# A nanobody on the helix and loops of a phage protein

The surface covered by this nanobody lay on a phage protein and took in a helix near the C-terminus, a few hydrophobic strand residues and several loops bearing glycines and charged side chains. All structures and outcomes described here were computed, with binding inferred from modelled complexes and never measured.

Target sequence: MKKIPLTAVPNQAISFNAGSSYWKIRLYQNMDMMNADISRDGVIVCHGVRCFGGIPLLQYSRQYRPDYGNFVFDRDADWTLFGDGINLFYLDGAEFAEYQALATRKE

Starting nanobody: EVQLLESGGGLVQPGGSLRLSCAASGFTSDFLYDSWVRQAPGKGPEWVSGINGYGGSTYYADSVKGRFTISRDNSKNTLYLQMNSLRAEDTAVYYCAKTVLYNRKFKPAYRGQGTLVTVSS

In silico complex, binder last:
Amino acid sequence: MKKIPLTAVPNQAISFNAGSSYWKIRLYQNMDMMNADISRDGVIVCHGVRCFGGIPLLQYSRQYRPDYGNFVFDRDADWTLFGDGINLFYLDGAEFAEYQALATRKE
Amino acid sequence: EVQLLESGGGLVQPGGSLRLSCAASGFTSDFLYDSWVRQAPGKGPEWVSGINGYGGSTYYADSVKGRFTISRDNSKNTLYLQMNSLRAEDTAVYYCAKTVLYNRKFKPAYRGQGTLVTVSS
């Protein structure tokens, strides 16, 4: 699992390698919410996804496969708290499957 | 195998202090939140405090703010709850829990057996 280094600004773009892919993420404030645009190896995977805590940013589409991994905020995104209580994580395919299994586990 | 083991409970006078510990083992992911949950006699579970495993950000229920301090020693994989200025209403079984944020809600993934804290009046 990889913590994505975020800056406490309302708009940013970051690029990095993870899970054998080159990712580019744009995070931007849109009124009272943050949105994300994400590309993998130069191909747009999602656009305008709302950044809610615990909702994986990559959704099923023709450009997405679960084995690519996914991105999850640990809180509803608030750019003023990036680096101070709100984090974005990359989970590879196996880690993401474990995350979903834990999140749906019955007691 | 995943294990959470609480310790440090006991009997204490009002205004006293206790430090709870939770030893964690067998986890493969750091994404999980560490938290303390308590259950008073005849009541449902109450979330007390939480800490982000990566950022070290701490969170508290209003009922314990200023009196309780959550902390984590990553080298020992151990979670702590320092409880000061204890009151009778703090009497409960205290559980450490690994929680996950899913669909904008915190969901407990694992919970220990609990440690009893009794604040006698």

Residues are numbered sequentially along each chain, not by an antibody scheme. Each candidate was made from and compared with the reference, the best design up to that point, initially the starting nanobody.

## 1. Y102D

Set against the reference, Y102D was predicted to bind worse. The binder's Y102, in CDR3, had rested against A103 and T104 of the target helix. With aspartate there, the complex could not be modelled reliably, so the new contacts were unknown. A short, charged side chain was probably a poor substitute for a broad ring on this uncharged patch.

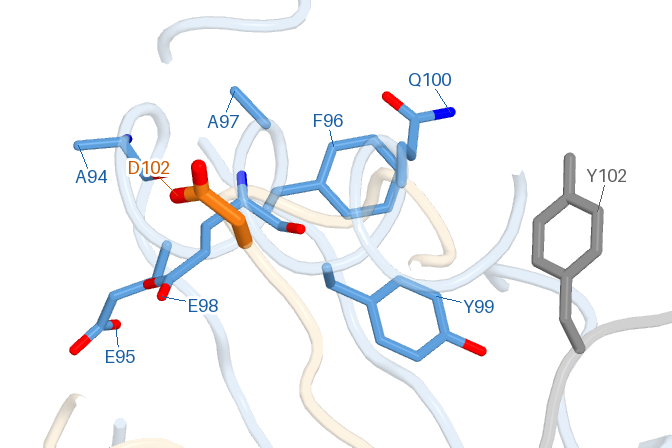
Y102D overlaid on the reference pose near target residues A94 to Q100, with the old side chain gray, the new one orange and the target's residues blue. Each close-up shows one of several predicted models, with close polar atoms joined by dashes; the text goes by what most predictions agree on, which may be fewer bonds.

## 2. A109V

With the reference as the baseline, A109V greatly raised predicted affinity. Like the alanine, this CDR3 valine lay against target L102, and its backbone now made a hydrogen bond to target R105. Elsewhere, binder F31 reached target L102, the hydrogen bond to target E98 passed from binder T28 to S29, and binder Y110 lost its packing against R105. The branched side chain may have reseated the binder along the helix. This candidate became the reference.

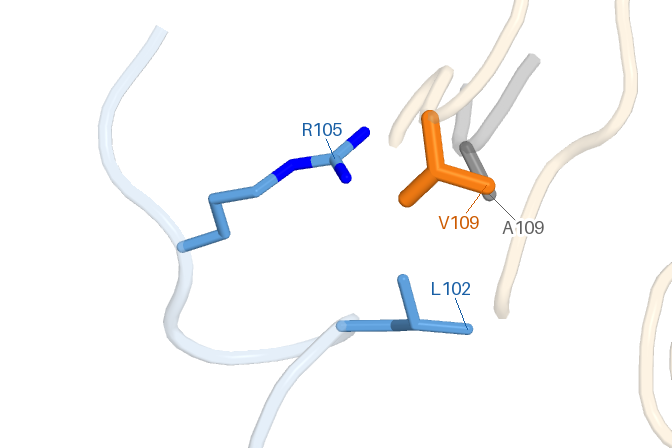
A109V beside target L102 and R105.

## 3. Y54F

What Y54F produced was essentially unaltered binding in the prediction. At this CDR2 position, tyrosine and phenylalanine both lay against target M1 and F89. The ring apparently supplied what these nonpolar partners needed, with little help from the hydroxyl. The reference kept its tyrosine.

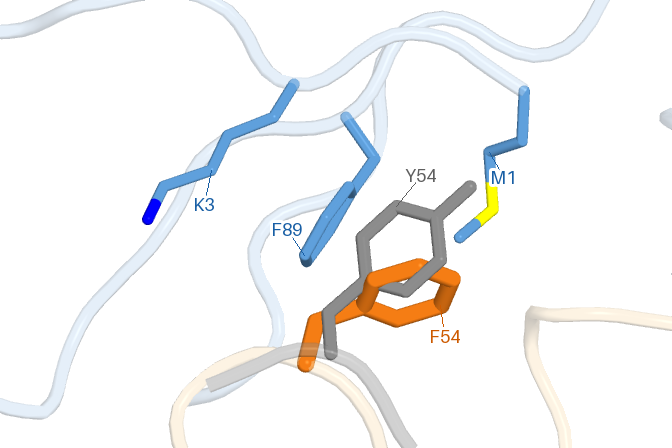
Y54F with target M1, K3 and F89.

## 4. S29P and V100I

The variant carrying S29P and V100I was predicted to be a stronger binder than the reference. In CDR1, serine's hydrogen bond to target E98 gave way to proline packing against the same residue. In CDR3, isoleucine retained valine's contacts with target Y99 and A103 and also reached L102. Its extra carbon plausibly covered the helix more fully, although neither edit was tested alone. Both were carried forward.

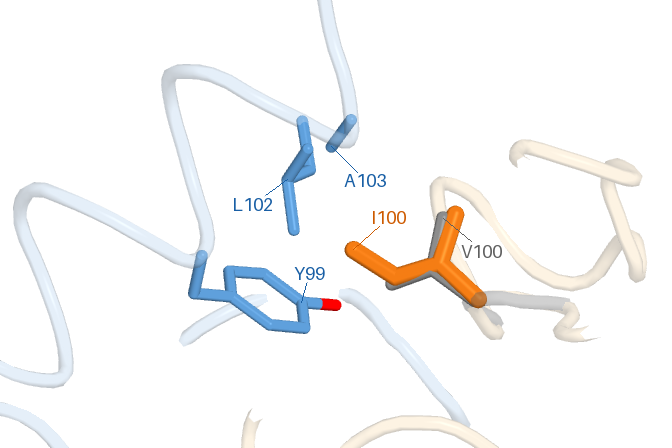
V100I against target Y99, L102 and A103.

## 5. L32W

After L32W, the binder was expected to bind more loosely. Tryptophan at this CDR1 position still met target L102, as leucine had, but its neighbours shifted. Binder P29 and F31 lost target E98, and F31 also lost L102. Binder F31, Y33 and Y54 gained packing against target F89, D74 and N87, respectively. The bulky indole may have levered CDR1 away from the helix at a cost these gains did not repay. Leucine stayed.

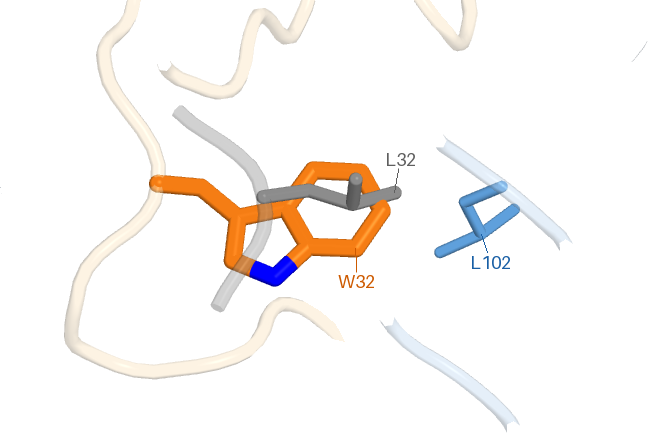
L32W next to target L102.

## 6. Y54F, Y59A and Y102F

As far as predicted binding went, Y54F, Y59A and Y102F together were highly detrimental. In the reference, binder Y54 had contacted target M1 and F89, Y59 in CDR2 had leaned on target R75, and Y102 had covered target Y99 and A103. The candidate yielded no trustworthy arrangement of the two proteins. Because Y54F alone had been neutral, suspicion fell on the ring removed at 59 or the hydroxyl removed at 102. None of the edits was kept.

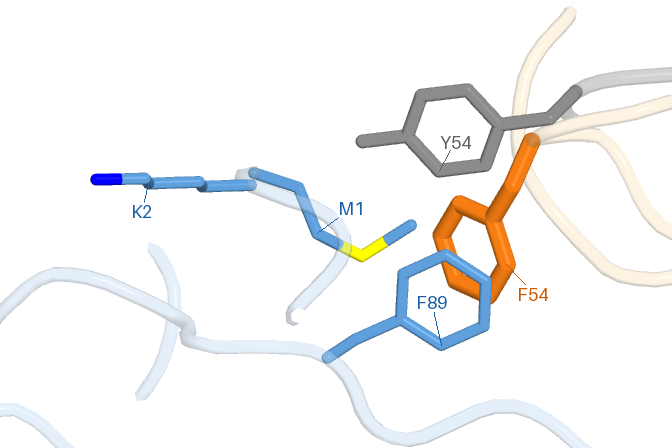
Y54F superimposed on the reference pose, with target M1, K2 and F89.

## 7. L101D and R104K

Compared with the reference, the pair L101D and R104K came out far worse in predicted binding. In CDR3, L101 had nestled against target G53, G54 and D74, its backbone hydrogen-bonded to target Y99. Aspartate only grazed target D74 and R75. Binder R104 had lain along target F52 and I55, forming a salt bridge to D76 and a main-chain hydrogen bond to G53, whereas lysine held no lasting contact.

Binder N103 also lost its main-chain bond to target G54, and new contacts from binder D30 to target M1 and from binder Y102 to G54 did not compensate. A carboxylate near target D74 was probably repelled, and lysine lacks arginine's flat guanidinium group, but the two effects could not be separated. Both edits were dropped.

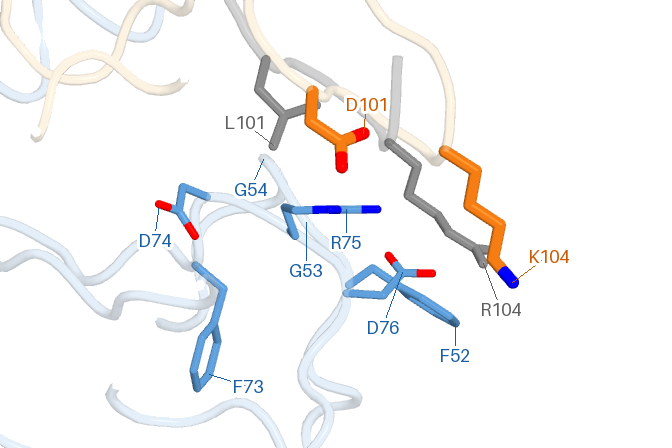
L101D and R104K among target F52 to G54 and F73 to D76.

## 8. L32V, L101V and Y110Q

Relative to the reference, L32V, L101V and Y110Q sharply lowered predicted affinity. Binder L32 had touched target L102, binder L101 had fitted against target G53, G54 and D74, and Y110 in CDR3 had only brushed target L102 and R105. No dependable model of the new complex emerged. Valine may have been too short to replace either leucine, though no single edit could be blamed. The reference was unchanged.

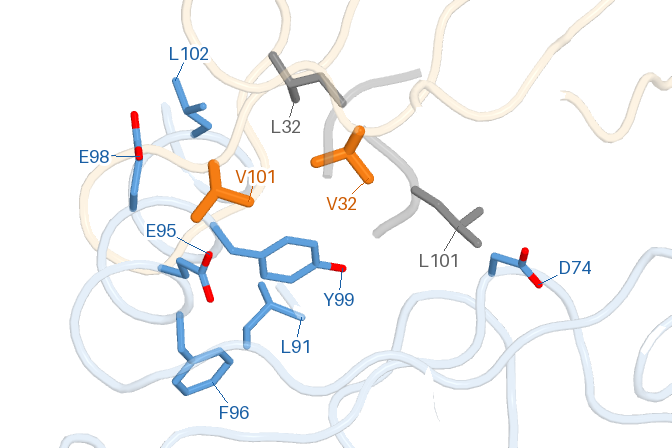
L101V and L32V placed on the reference pose, with target residues including D74, Y99 and L102.

## 9. R104N

What R104N produced was weaker predicted binding. Asparagine preserved the main-chain hydrogen bond to target G53, but lost both the packing against target F52 and I55 and the salt bridge to D76. This suggested that the backbone bond was only part of the position's value. Arginine, which was retained, offers a long stem for nonpolar neighbours and a positive tip for an acid.

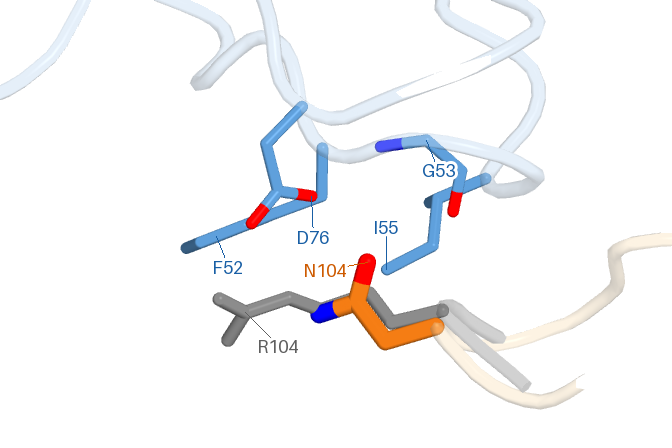
R104N with target F52, G53, I55 and D76.

## 10. Y59T

The Y59T variant was computed to be a much weaker binder than the reference. Tyrosine had rested on target R75, while the threonine candidate could not be placed on the target with any certainty. Aromatic rings pair well with arginine, and a small side chain probably could not reach it. That reading also fitted candidate 6, which carried alanine here. Tyrosine remained.

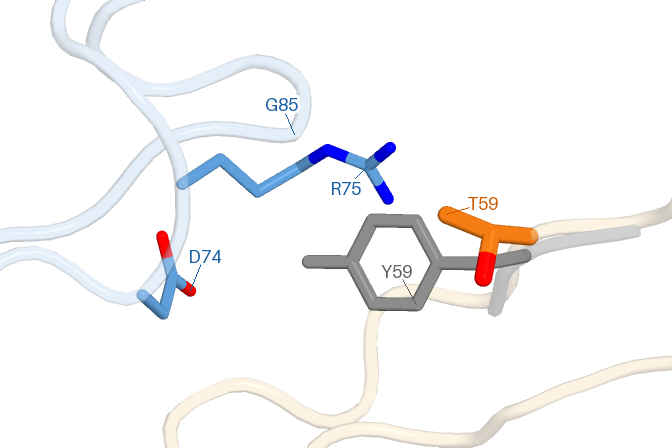
Y59T overlaid on the reference pose beside target D74, R75 and G85.

## 11. P108V

After P108V, the binder was expected to bind more tightly. This CDR3 proline had made no persistent contact with the target, and valine merely skimmed target E107. So faint a contact did not explain the gain, although release from proline's backbone constraint may have helped the loop settle. The edit entered the reference.

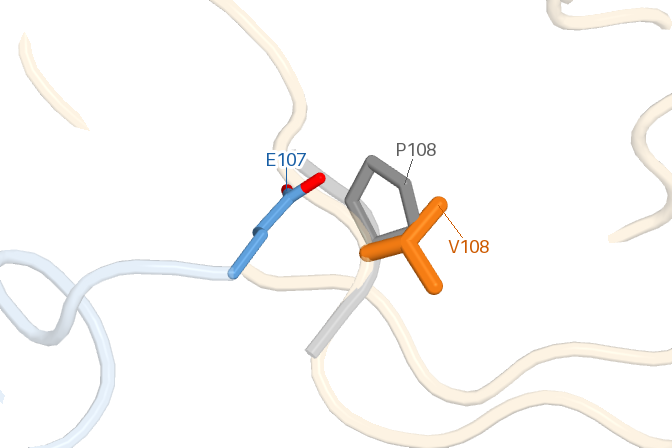
P108V near target E107.

## 12. Y33R and V109Y

For modelled binding, the combination of Y33R and V109Y was strongly detrimental. In CDR1, arginine kept tyrosine's hydrogen bond to the backbone of target D74. At binder position 109, valine's backbone bond to target R105 disappeared, and tyrosine instead lay against target L102 and hydrogen-bonded to the backbone of L102 and A103.

Meanwhile, binder L32 and I100 lost target L102, and binder K107 lost target E107. The large ring may have crowded its neighbours off the helix, but the new charge at 33 could also have mattered. Neither edit was adopted.

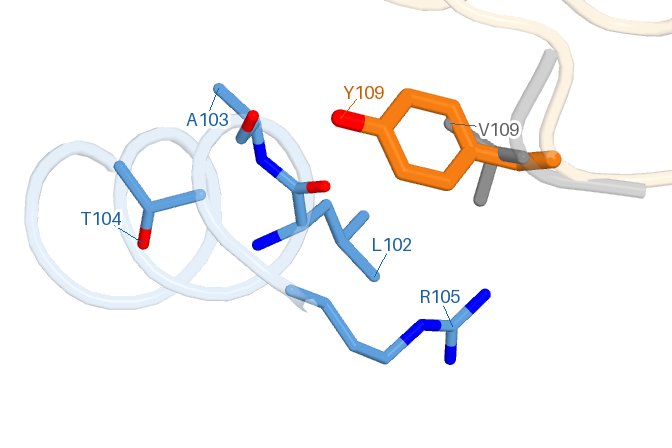
V109Y alongside target L102, A103, T104 and R105.

## 13. D30G, N52M and G55T

Against the reference, D30G, N52M and G55T together gave better predicted binding. In CDR1, position 30 stayed at the fringe of target M1. In CDR2, methionine exchanged asparagine's hydrogen bond to target D74 for contact with target F89, and threonine also reached F89 where glycine had lacked a stable partner.

Binder Y54 lost target K3, while binder S57 and Y59 lost hydrogen bonds to target N87 and D74, respectively. Burying the F89 ring plausibly outweighed these losses, though each edit's share was unknown. All three were carried forward.

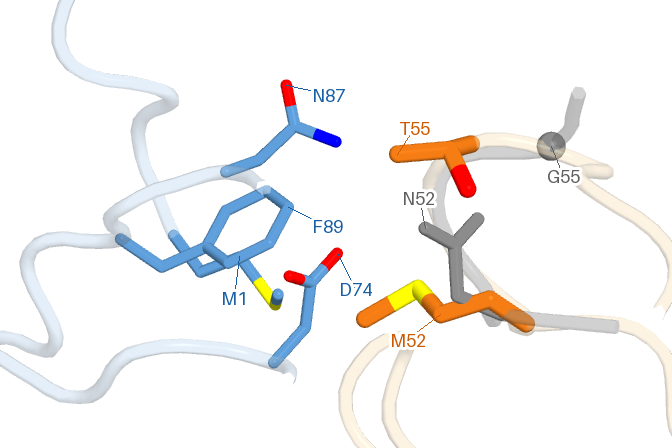
N52M and G55T with target M1, D74, N87 and F89.

## 14. Y33N

With the reference as the baseline, Y33N greatly lowered computed affinity. Tyrosine had hydrogen-bonded to the backbone of target D74, which asparagine scarcely reached. Binder M52, Y59 and I100 also lost their respective contacts with target F89, R75 and L102. A long side chain here seemed to help position the other loops, though the bond alone had not ensured a good outcome in candidate 12. The edit was discarded.

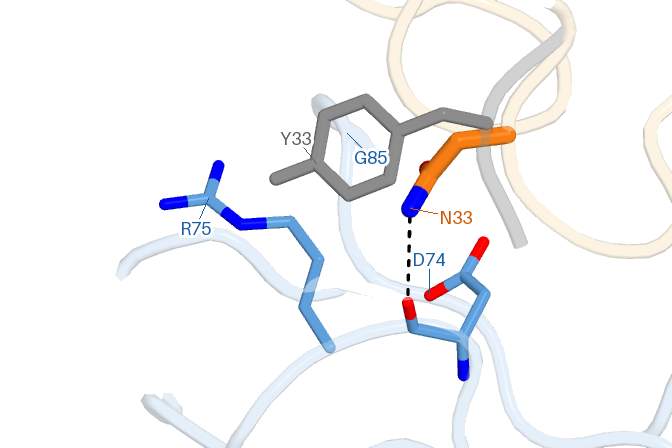
Y33N near target D74, R75 and G85, with the reference binder overlaid on the new pose.

## 15. Y102R

What Y102R produced was much weaker binding in the model. Tyrosine had spread across target Y99, A103 and T104, whereas arginine found no regular partner. Binder N103 and V109 lost their backbone hydrogen bonds to target G54 and R105, and binder R104 left target I55. Together with Y102D, this suggested that the site suited an uncharged ring better than a charge of either sign. The reference stood.

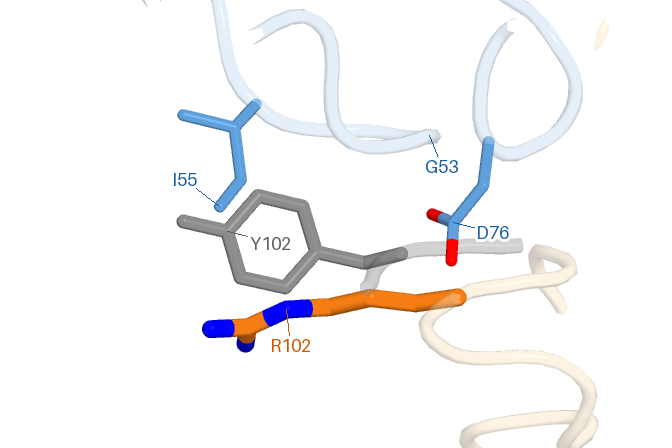
Y102R with target G53, I55 and D76, the reference binder superimposed on the new pose.

## 16. Y54F

The Y54F variant was about the same as the reference in predicted binding. Either ring again contacted target M1 and F89, so the hydroxyl appeared dispensable even with binder M52 and T55 nearby. The edit was not carried forward.

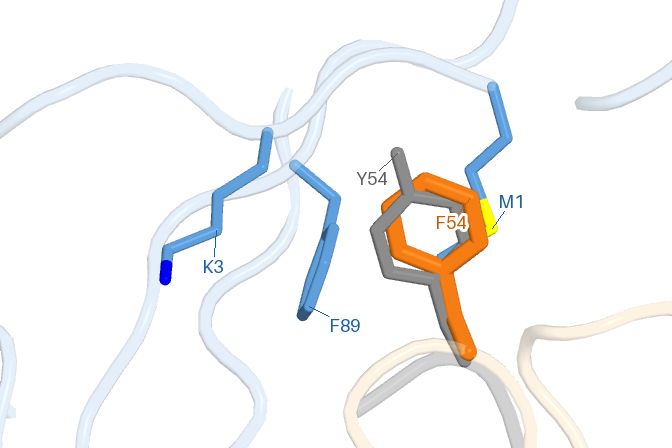
Y54F beside target M1, K3 and F89.

## What the target favored

The best design was candidate 13, which carried S29P, D30G, N52M, G55T, V100I, P108V and A109V. Its interface was modelled with confidence, and it was predicted to bind far better than the starting nanobody.

Final sequence: EVQLLESGGGLVQPGGSLRLSCAASGFTPGFLYDSWVRQAPGKGPEWVSGIMGYTGSTYYADSVKGRFTISRDNSKNTLYLQMNSLRAEDTAVYYCAKTILYNRKFKVVYRGQGTLVTVSS

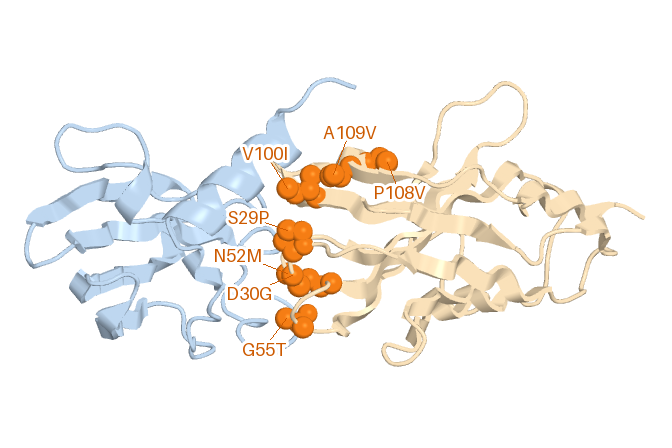
The final complex, with the target pale blue, the binder pale orange and side chains that differ from the start as orange spheres.

Along the target helix, the predictions favored moderately sized nonpolar side chains around L102: leucine at binder position 32, isoleucine at 100 and valine at 109, alongside binder F31. A109V gave the largest gain traceable to one edit, and valine was also preferred to proline at 108. Over target F89, they favored the design with binder M52 and T55, introduced together with G30, and accepted either tyrosine or phenylalanine at 54.

The target loops were best served by binder Y33 reaching the D74 backbone, binder Y59 lying on R75, binder L101 covering G53 and G54, and binder R104 spanning F52, I55 and D76. The predictions argued against shortening binder residues 33, 59 or 104, replacing the ring at 102 with a charge, or placing tryptophan at 32. On the less certain evidence of combined edits, they also disfavored aspartate or valine at 101 and tyrosine at 109.